Side-chain changes in a nanobody designed against an MbtH family protein

The target is an MbtH family protein from Inquilinus limosus. The site spans loop residues near the N-terminus, a strand and the loop following it, and one side of a helix. All structures and binding effects described here are predicted by computation, and none has been measured.

Target sequence: MVERDVTSVFDNPEGRFHVLINGEGQHSLWPAFIPVPDGWTPVLRDAARPDCQHHIDTHWTDLRPKSLAGC

Starting nanobody sequence: QVQLVESGGGLVQAGGSLRLSCAASGSISSMNVMGWYRQAPGKQRELVAAIFQFGRTKYADSVKGRFTISRDNAKNTVYLQMNSLKPGDTAVYYCNLEDFARPYGGSYWGQGTQVTVSS

This is the structural model for those sequences.
């Protein structure tokens, strides 16, 4: 099998991810097999990367932290 | 965009040591992992070591006890201390950064640095 593109072990196209949110309303992907870091809460668990990116695209429309956006 | 600059590769005799460095520049979130991969001729690129911004590390079984990954978060720089080098460690070593934050987080690779271990 010939691999034309190289991906890291953390950006596997067939991988499972969470979508996490922090107290500032910021969103992040996170590999499902890595413990969730302190300060982040899953809002979508164990989903395919395209579903996670769709979730972020539709739910995080103001990239500013909440502390700045409310001013 | 993130740019990665590796340094520290070279030629070393078996049993010797090298220290690789990789400095990241650009917009990088706290939700990232940096690491080193290597690729020998005719082989697939393989993970050597990874370190999360929160300090958790992962190592390939073949390098445990000989290699140590560390990072300086203030400089966004990762280091790989390679001790007790063997000819089988000969490869191009690539720095990688995965940034998981933002809708379009990214995977970034350095250009690679050659490590050659002579017997």
């Amino acid at each position: 099998m010939v691999e034309r593109d190289v991906t890291s072990v953390f950006d596997n196209p067939e991988g499972r991810f969470h979508v996490l949110i922090n107290g500032e309303g910021q969103h992040s992907l996170w590999p499902a097999f890595i413990p969730v870091p302190d300060g982040w809460t899953p809002v979508l668990r164990d989903a395919a990367r395209p579903d996670c990116q769709h979730h972020i695209d539709t739910h995080w429309t103001d990239l500013r932290p909440k502390s700045l956006a409310g001013c | 965009q993130v740019q990665l600059v590796e340094s520290g590769g070279g030629l070393v005799q078996a049993g010797g040591s090298l220290r690789l460095s990789c400095a990241a520049s650009g917009s990088i979130s706290s939700m990232n992992v940096m690491g080193w991969y290597r690729q020998a001729p005719g082989k697939q690129r393989e993970l050597v070591a990874a370190i999360f911004q929160f300090g958790r590390t992962k190592y390939a079984d073949s390098v445990k006890g000989r290699f140590t990954i560390s990072r300086d978060n203030a400089k966004n720089t990762v280091y790989l201390q390679m001790n007790s080098l063997k000819p089988g460690d000969t490869a191009v070593y690539y720095c990688n950064l995965e940034d998981f934050a933002r809708p379009y987080g990214g995977s970034y690779w350095g250009q690679g640095t050659q490590v050659t271990v002579s017997s």

Numbering is sequential along each chain and follows no antibody scheme. The starting design is the first running best, and each round modifies the running best and is compared with it. All changes are in the nanobody.

Round 1 combines M31I in CDR1 with F100Y and Y104G in CDR3, and ranks far lower. Originally M31 lies against target S28, W30, P37 and W40, and F100 against target F10, L29, W30 and P31, while Y104 has no lasting contact. The variant cannot be placed reliably. Branching at 31 or a hydroxyl at 100 could disturb this largely nonpolar surface, but the effects are not separable.

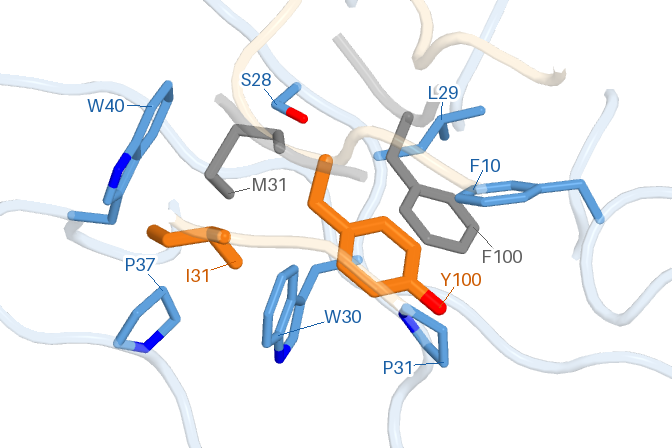
F100Y and M31I near target F10, W30 and W40, with old side chains gray, new ones orange and target residues blue. These views use one predicted model apiece and draw its polar contacts as dashes; some don't hold up in repeat predictions, and the text doesn't count them.

Round 2 makes G105R in CDR3, and predicted binding is weaker. The glycine has no persistent target contact and the variant's position is uncertain, so contacts offer no explanation. The loop may need glycine's flexibility.

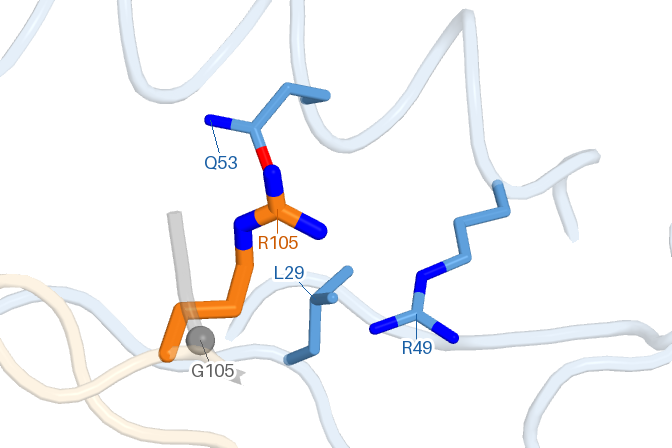
G105R with target L29, R49 and Q53.

Round 3 pairs V33F in CDR1 with Y104H in CDR3 and ranks much worse. V33 rests against target F10, whereas Y104 makes no regular contact. No dependable complex emerges. A ring may be too large for the valine's space, although the histidine could also contribute.

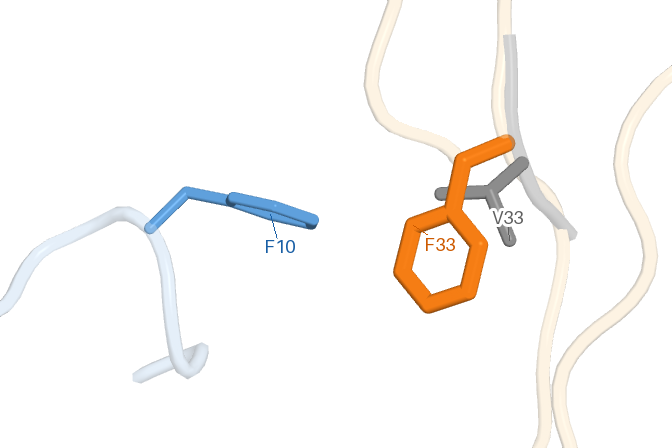
V33F beside target F10.

In round 4, F52Y in CDR2 and F100I are expected to reduce affinity greatly. Both phenylalanines meet target F10 and W30, and F52 also reaches target I34. Adding a hydroxyl to one ring and removing the other plausibly disrupts this aromatic cluster, and the binding mode becomes unclear.

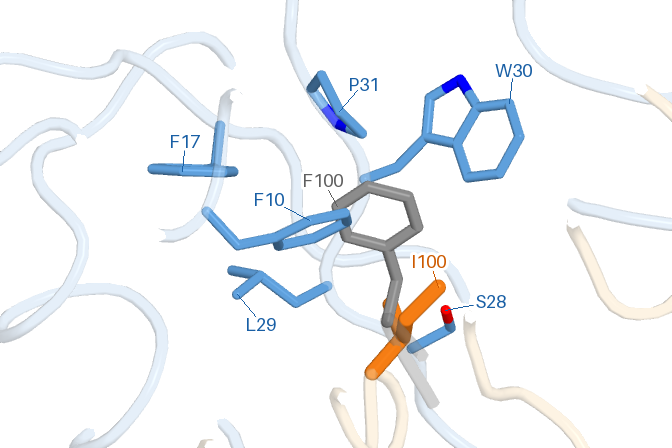
F100I among target F10, F17, L29, W30 and P31.

Round 5 introduces F100N alone, and predicted binding is far weaker, with no trustworthy placement. Besides packing with its ring, F100 hydrogen-bonds through its backbone to target S28 and L29. Asparagine has the same backbone groups, so the likely problem is a small polar side chain where a broad hydrophobic one fits.

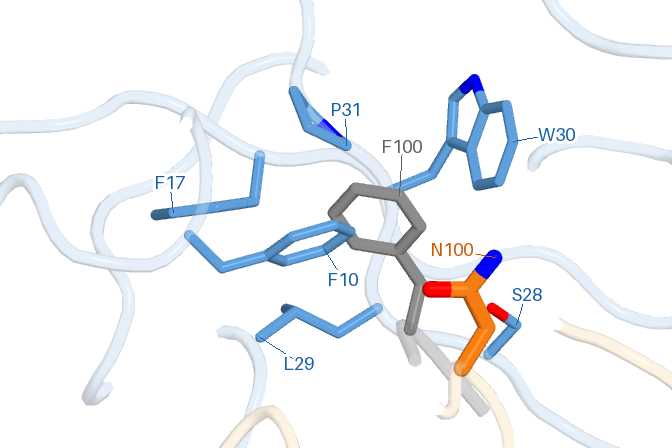
F100N with target F10, S28, L29 and W30.

Round 6, M31V with R56L in CDR2, ranks far lower and leaves the complex poorly defined. Valine may be too short to span target W30, P37 and W40 as methionine does, while leucine replaces the long, charged side chain that lies on target P35. Either change could be responsible.

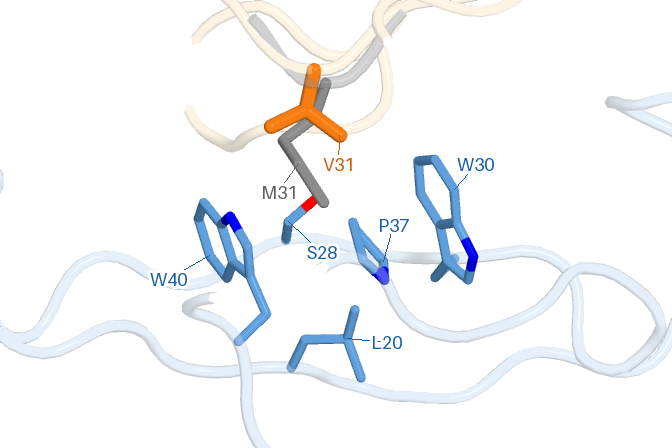
M31V, laid onto the earlier design's pose, near target W30, P37 and W40.

Round 7 makes F54L in CDR2, which is expected to reduce affinity sharply. The phenylalanine covers target W30 and P37, and the leucine variant finds no convincing orientation. Since both residues are hydrophobic, shape or reach probably matters here.

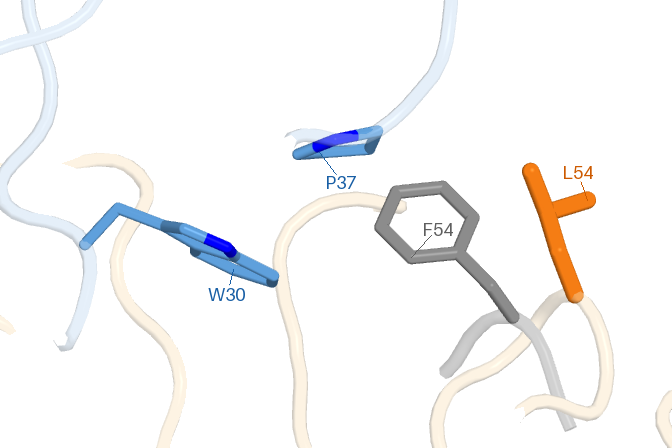
F54L beside target W30 and P37.

Round 8 combines M31L with E98F and P103T in CDR3, and ranks worse. Beyond replacing the methionine on target W30, it removes the side chain that hydrogen-bonds to target S8 and the proline that touches target W60 and L63. Any relief from removing E98's negative charge near target D11 appears insufficient, and the variant's contacts cannot be assigned.

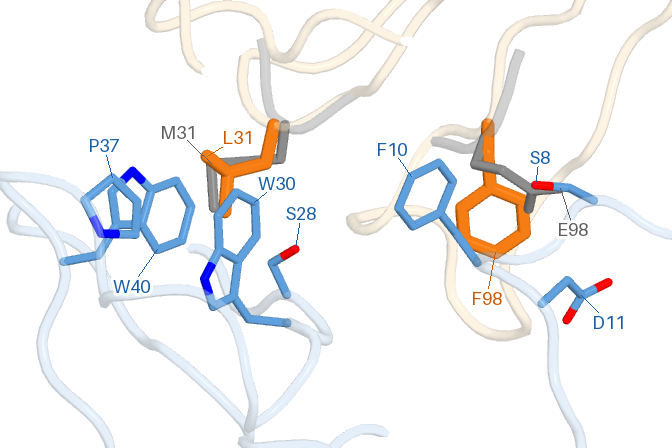
M31L and E98F with target S8, D11, W30 and W40.

Round 9 makes F54M and R56K in CDR2, and predicted binding is stronger. Position 54 moves from target W30 and P37 to P35, position 56 moves from target P35 to I34, and nanobody F52 gains contact with target P31. Flexible, unbranched methionine may settle along this loop in a way leucine cannot, though the lysine may equally account for the gain. Both changes enter the running best.

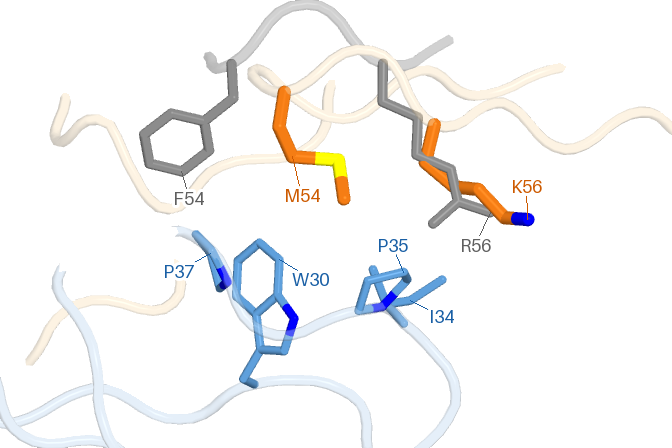
F54M and R56K along target W30, I34, P35 and P37.

Round 10 introduces A50F in CDR2 and ranks higher. Alanine touches only target F10, whereas phenylalanine covers both V9 and F10, suggesting that it fills spare hydrophobic space. Nanobody E98 gives up contact with target D11 and gains F10, and nanobody F100 now reaches target F17. A50F is carried forward.

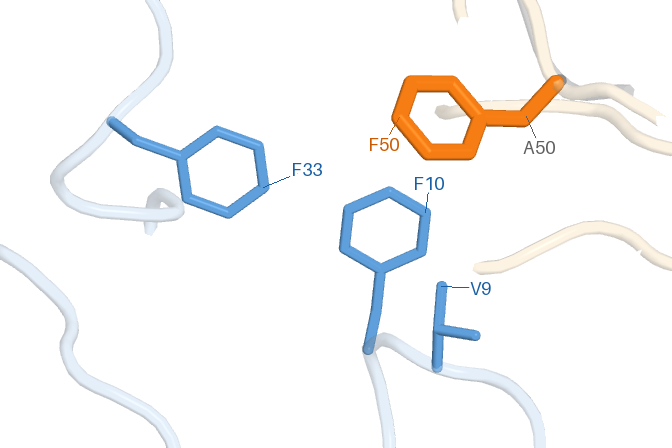
A50F beside target V9, F10 and F33.

Round 11 combines F52G with R102K and Y104W in CDR3, and ranks much lower. Glycine removes the ring lying against target F10, W30, P31 and I34. In the running best, R102 bonds backbone to backbone with target H27 and rests on target L29 and I56, while Y104 only grazes target L63. The variant has no reliable arrangement; the missing ring is a plausible but unisolated cause.

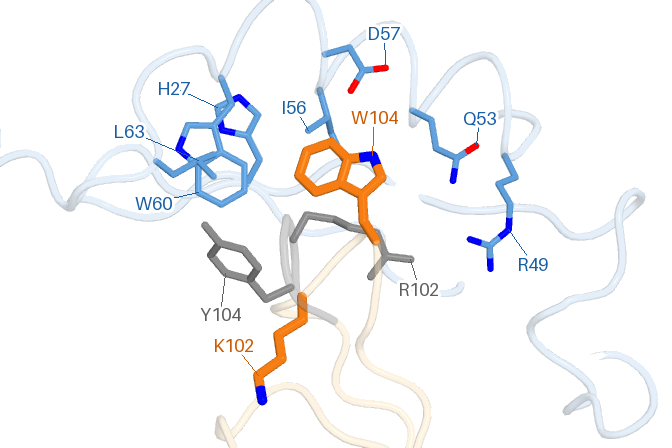
R102K and Y104W near target H27, R49, I56 and L63.

Round 12 makes F100Y alone, and predicted binding is much weaker, with the complex unresolved. The only addition is a hydroxyl, which may lack room or a polar partner among target F10, F17, L29, W30 and P31. Together with F100N, this suggests that the pocket selects for both shape and nonpolar character.

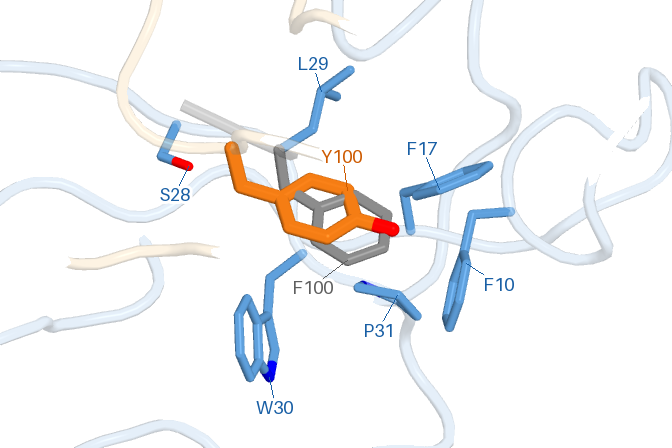
F100Y among target F10, F17, W30 and P31.

In round 13, V33I, F52G and P103K together rank far worse. They enlarge the side chain on target F10, again delete the ring at 52, and replace the rigid proline on target W60 and L63 with a flexible, charged residue. Each could loosen the fit, and no well-defined complex is available to distinguish them.

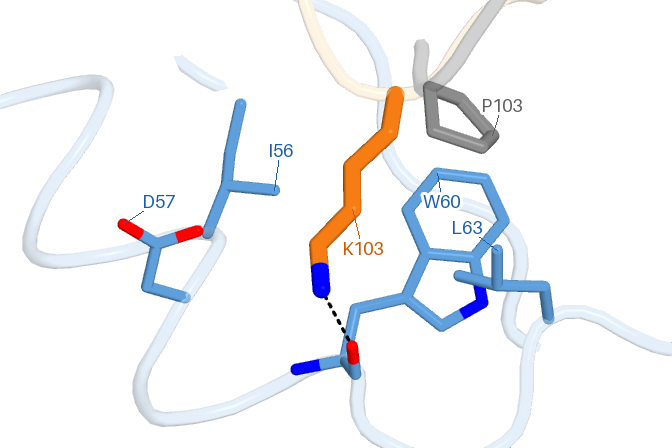
P103K near target I56, D57, W60 and L63.

Round 14 joins F52Y to N96I and S107T in CDR3, and is expected to reduce affinity substantially. N96 only brushes target S8 and S107 has no consistent contact, so suspicion falls on the hydroxyl added at 52, among target F10, W30, P31 and I34. The variant's orientation is uncertain, however, and the CDR3 changes could act through loop shape.

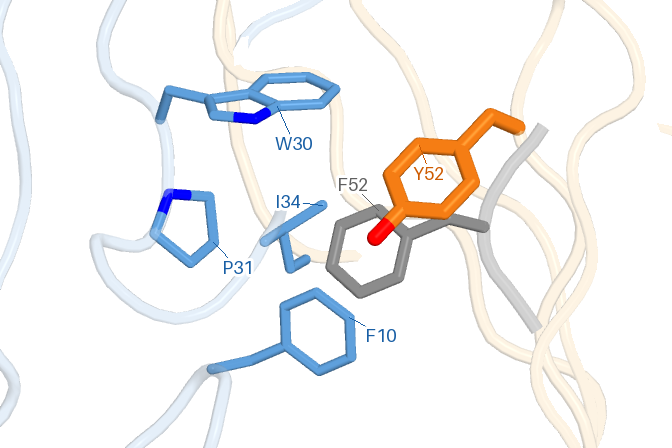
F52Y with target F10, W30, P31 and I34.

Round 15 combines F50Y, R102K and S107G, and ranks better. Tyrosine keeps the packing on target V9 and F10, and position 107 still has no steady contact. Lysine gives up the arginine's backbone bond to target H27 and its packing on L29 and I56, and only skims the like-charged target R49.

Meanwhile, nanobody P103 leaves target W60 for I56 and forms a backbone hydrogen bond to Q53, and nanobody Y104 also comes to rest on Q53. CDR3 thus appears to reseat on the helix, perhaps helped by glycine's flexibility, although no single change can be credited. All three join the running best.

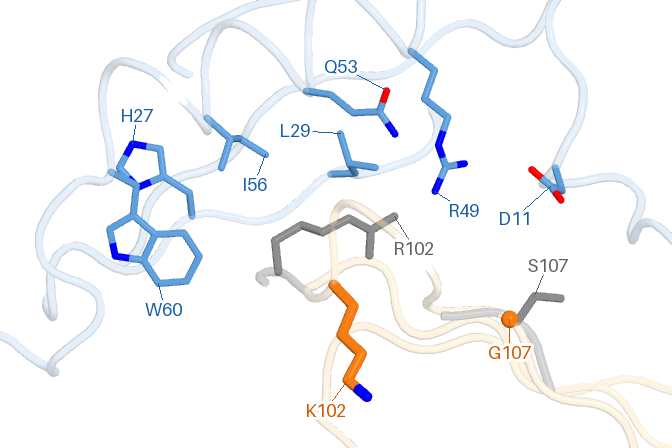
R102K and S107G with target H27, R49, Q53 and I56.

Round 16 pairs Y50G with Y104M, and predicted binding is far weaker. Glycine strips the ring from target V9 and F10. Y104 by now lies on target Q53 and D57 and hydrogen-bonds to D57, which a methionine side chain cannot readily do. Both losses may contribute, and the variant cannot be positioned with confidence.

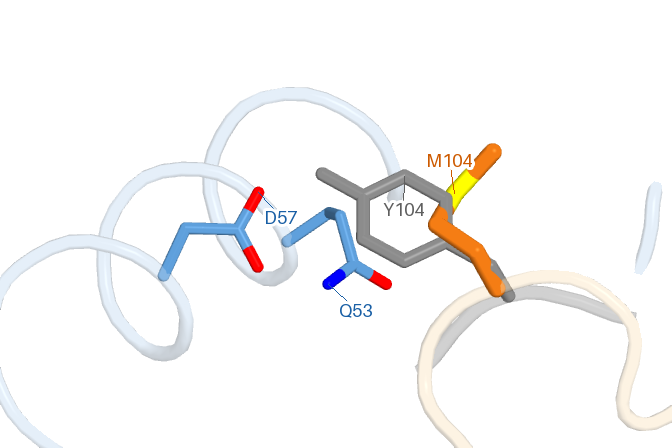
Y104M beside target Q53 and D57.

Round 17 makes V33L and ranks far lower. Leucine contacts target V9 instead of F10, and the surrounding interface shifts. Nanobody Y37 loses its hydrogen bond to the target V9 backbone, L47 loses its packing on V9, and M31 leaves target S28. New contacts from nanobody F52 and K56 to target F33, and an E98 hydrogen bond to the target V9 backbone, apparently do not compensate. The larger side chain probably displaces a close fit.

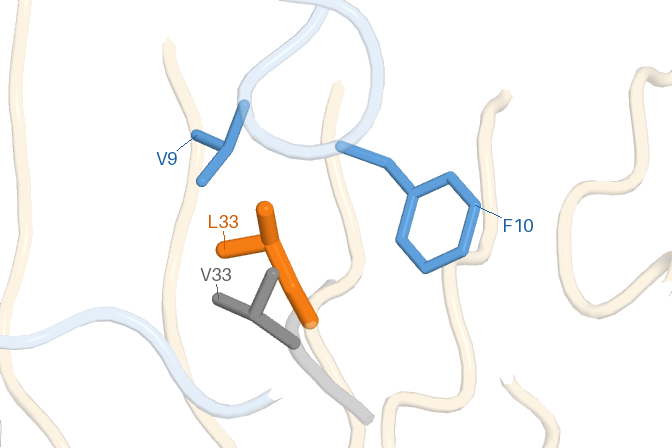
V33L beside target V9 and F10.

The best design overall comes from round 15 and carries A50Y, F54M, R56K, R102K and S107G. It ranks far higher than the start, and its interface is predicted with confidence.

Final nanobody sequence: QVQLVESGGGLVQAGGSLRLSCAASGSISSMNVMGWYRQAPGKQRELVAYIFQMGKTKYADSVKGRFTISRDNAKNTVYLQMNSLKPGDTAVYYCNLEDFAKPYGGGYWGQGTQVTVSS

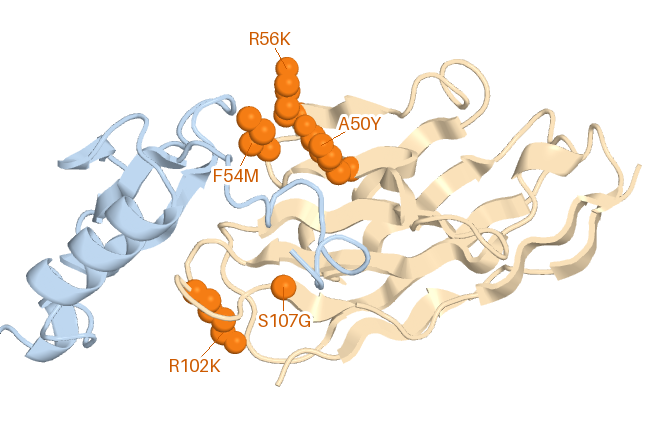
The final complex, with the target pale blue, the nanobody pale orange and side chains differing from the start as orange spheres.

The predictions favor a binder that closely covers the hydrophobic patch around target V9, F10 and W30. Single changes support phenylalanine at nanobody position 100, compact valine at 33 and an aromatic ring at 50, where tyrosine is also accommodated. F52 and M31 lie on the same patch, and every variant replacing them ranks lower, though always alongside other changes. M54 paired with K56 suits the loop at target I34 and P35.

Around this core, the favored design has nanobody E98 hydrogen-bonding to target S8, framework Y37, L47 and W109 holding the N-terminal loop, and the backbone of F100 and A101 bonding to the strand at target S28 and L29. Nanobody P103 and Y104 engage the helix at target Q53, I56 and D57. The predictions disfavor polar groups at 100, added bulk at 33, leucine at 54 and arginine at 105, and, less directly, glycine in place of the rings at 50 and 52.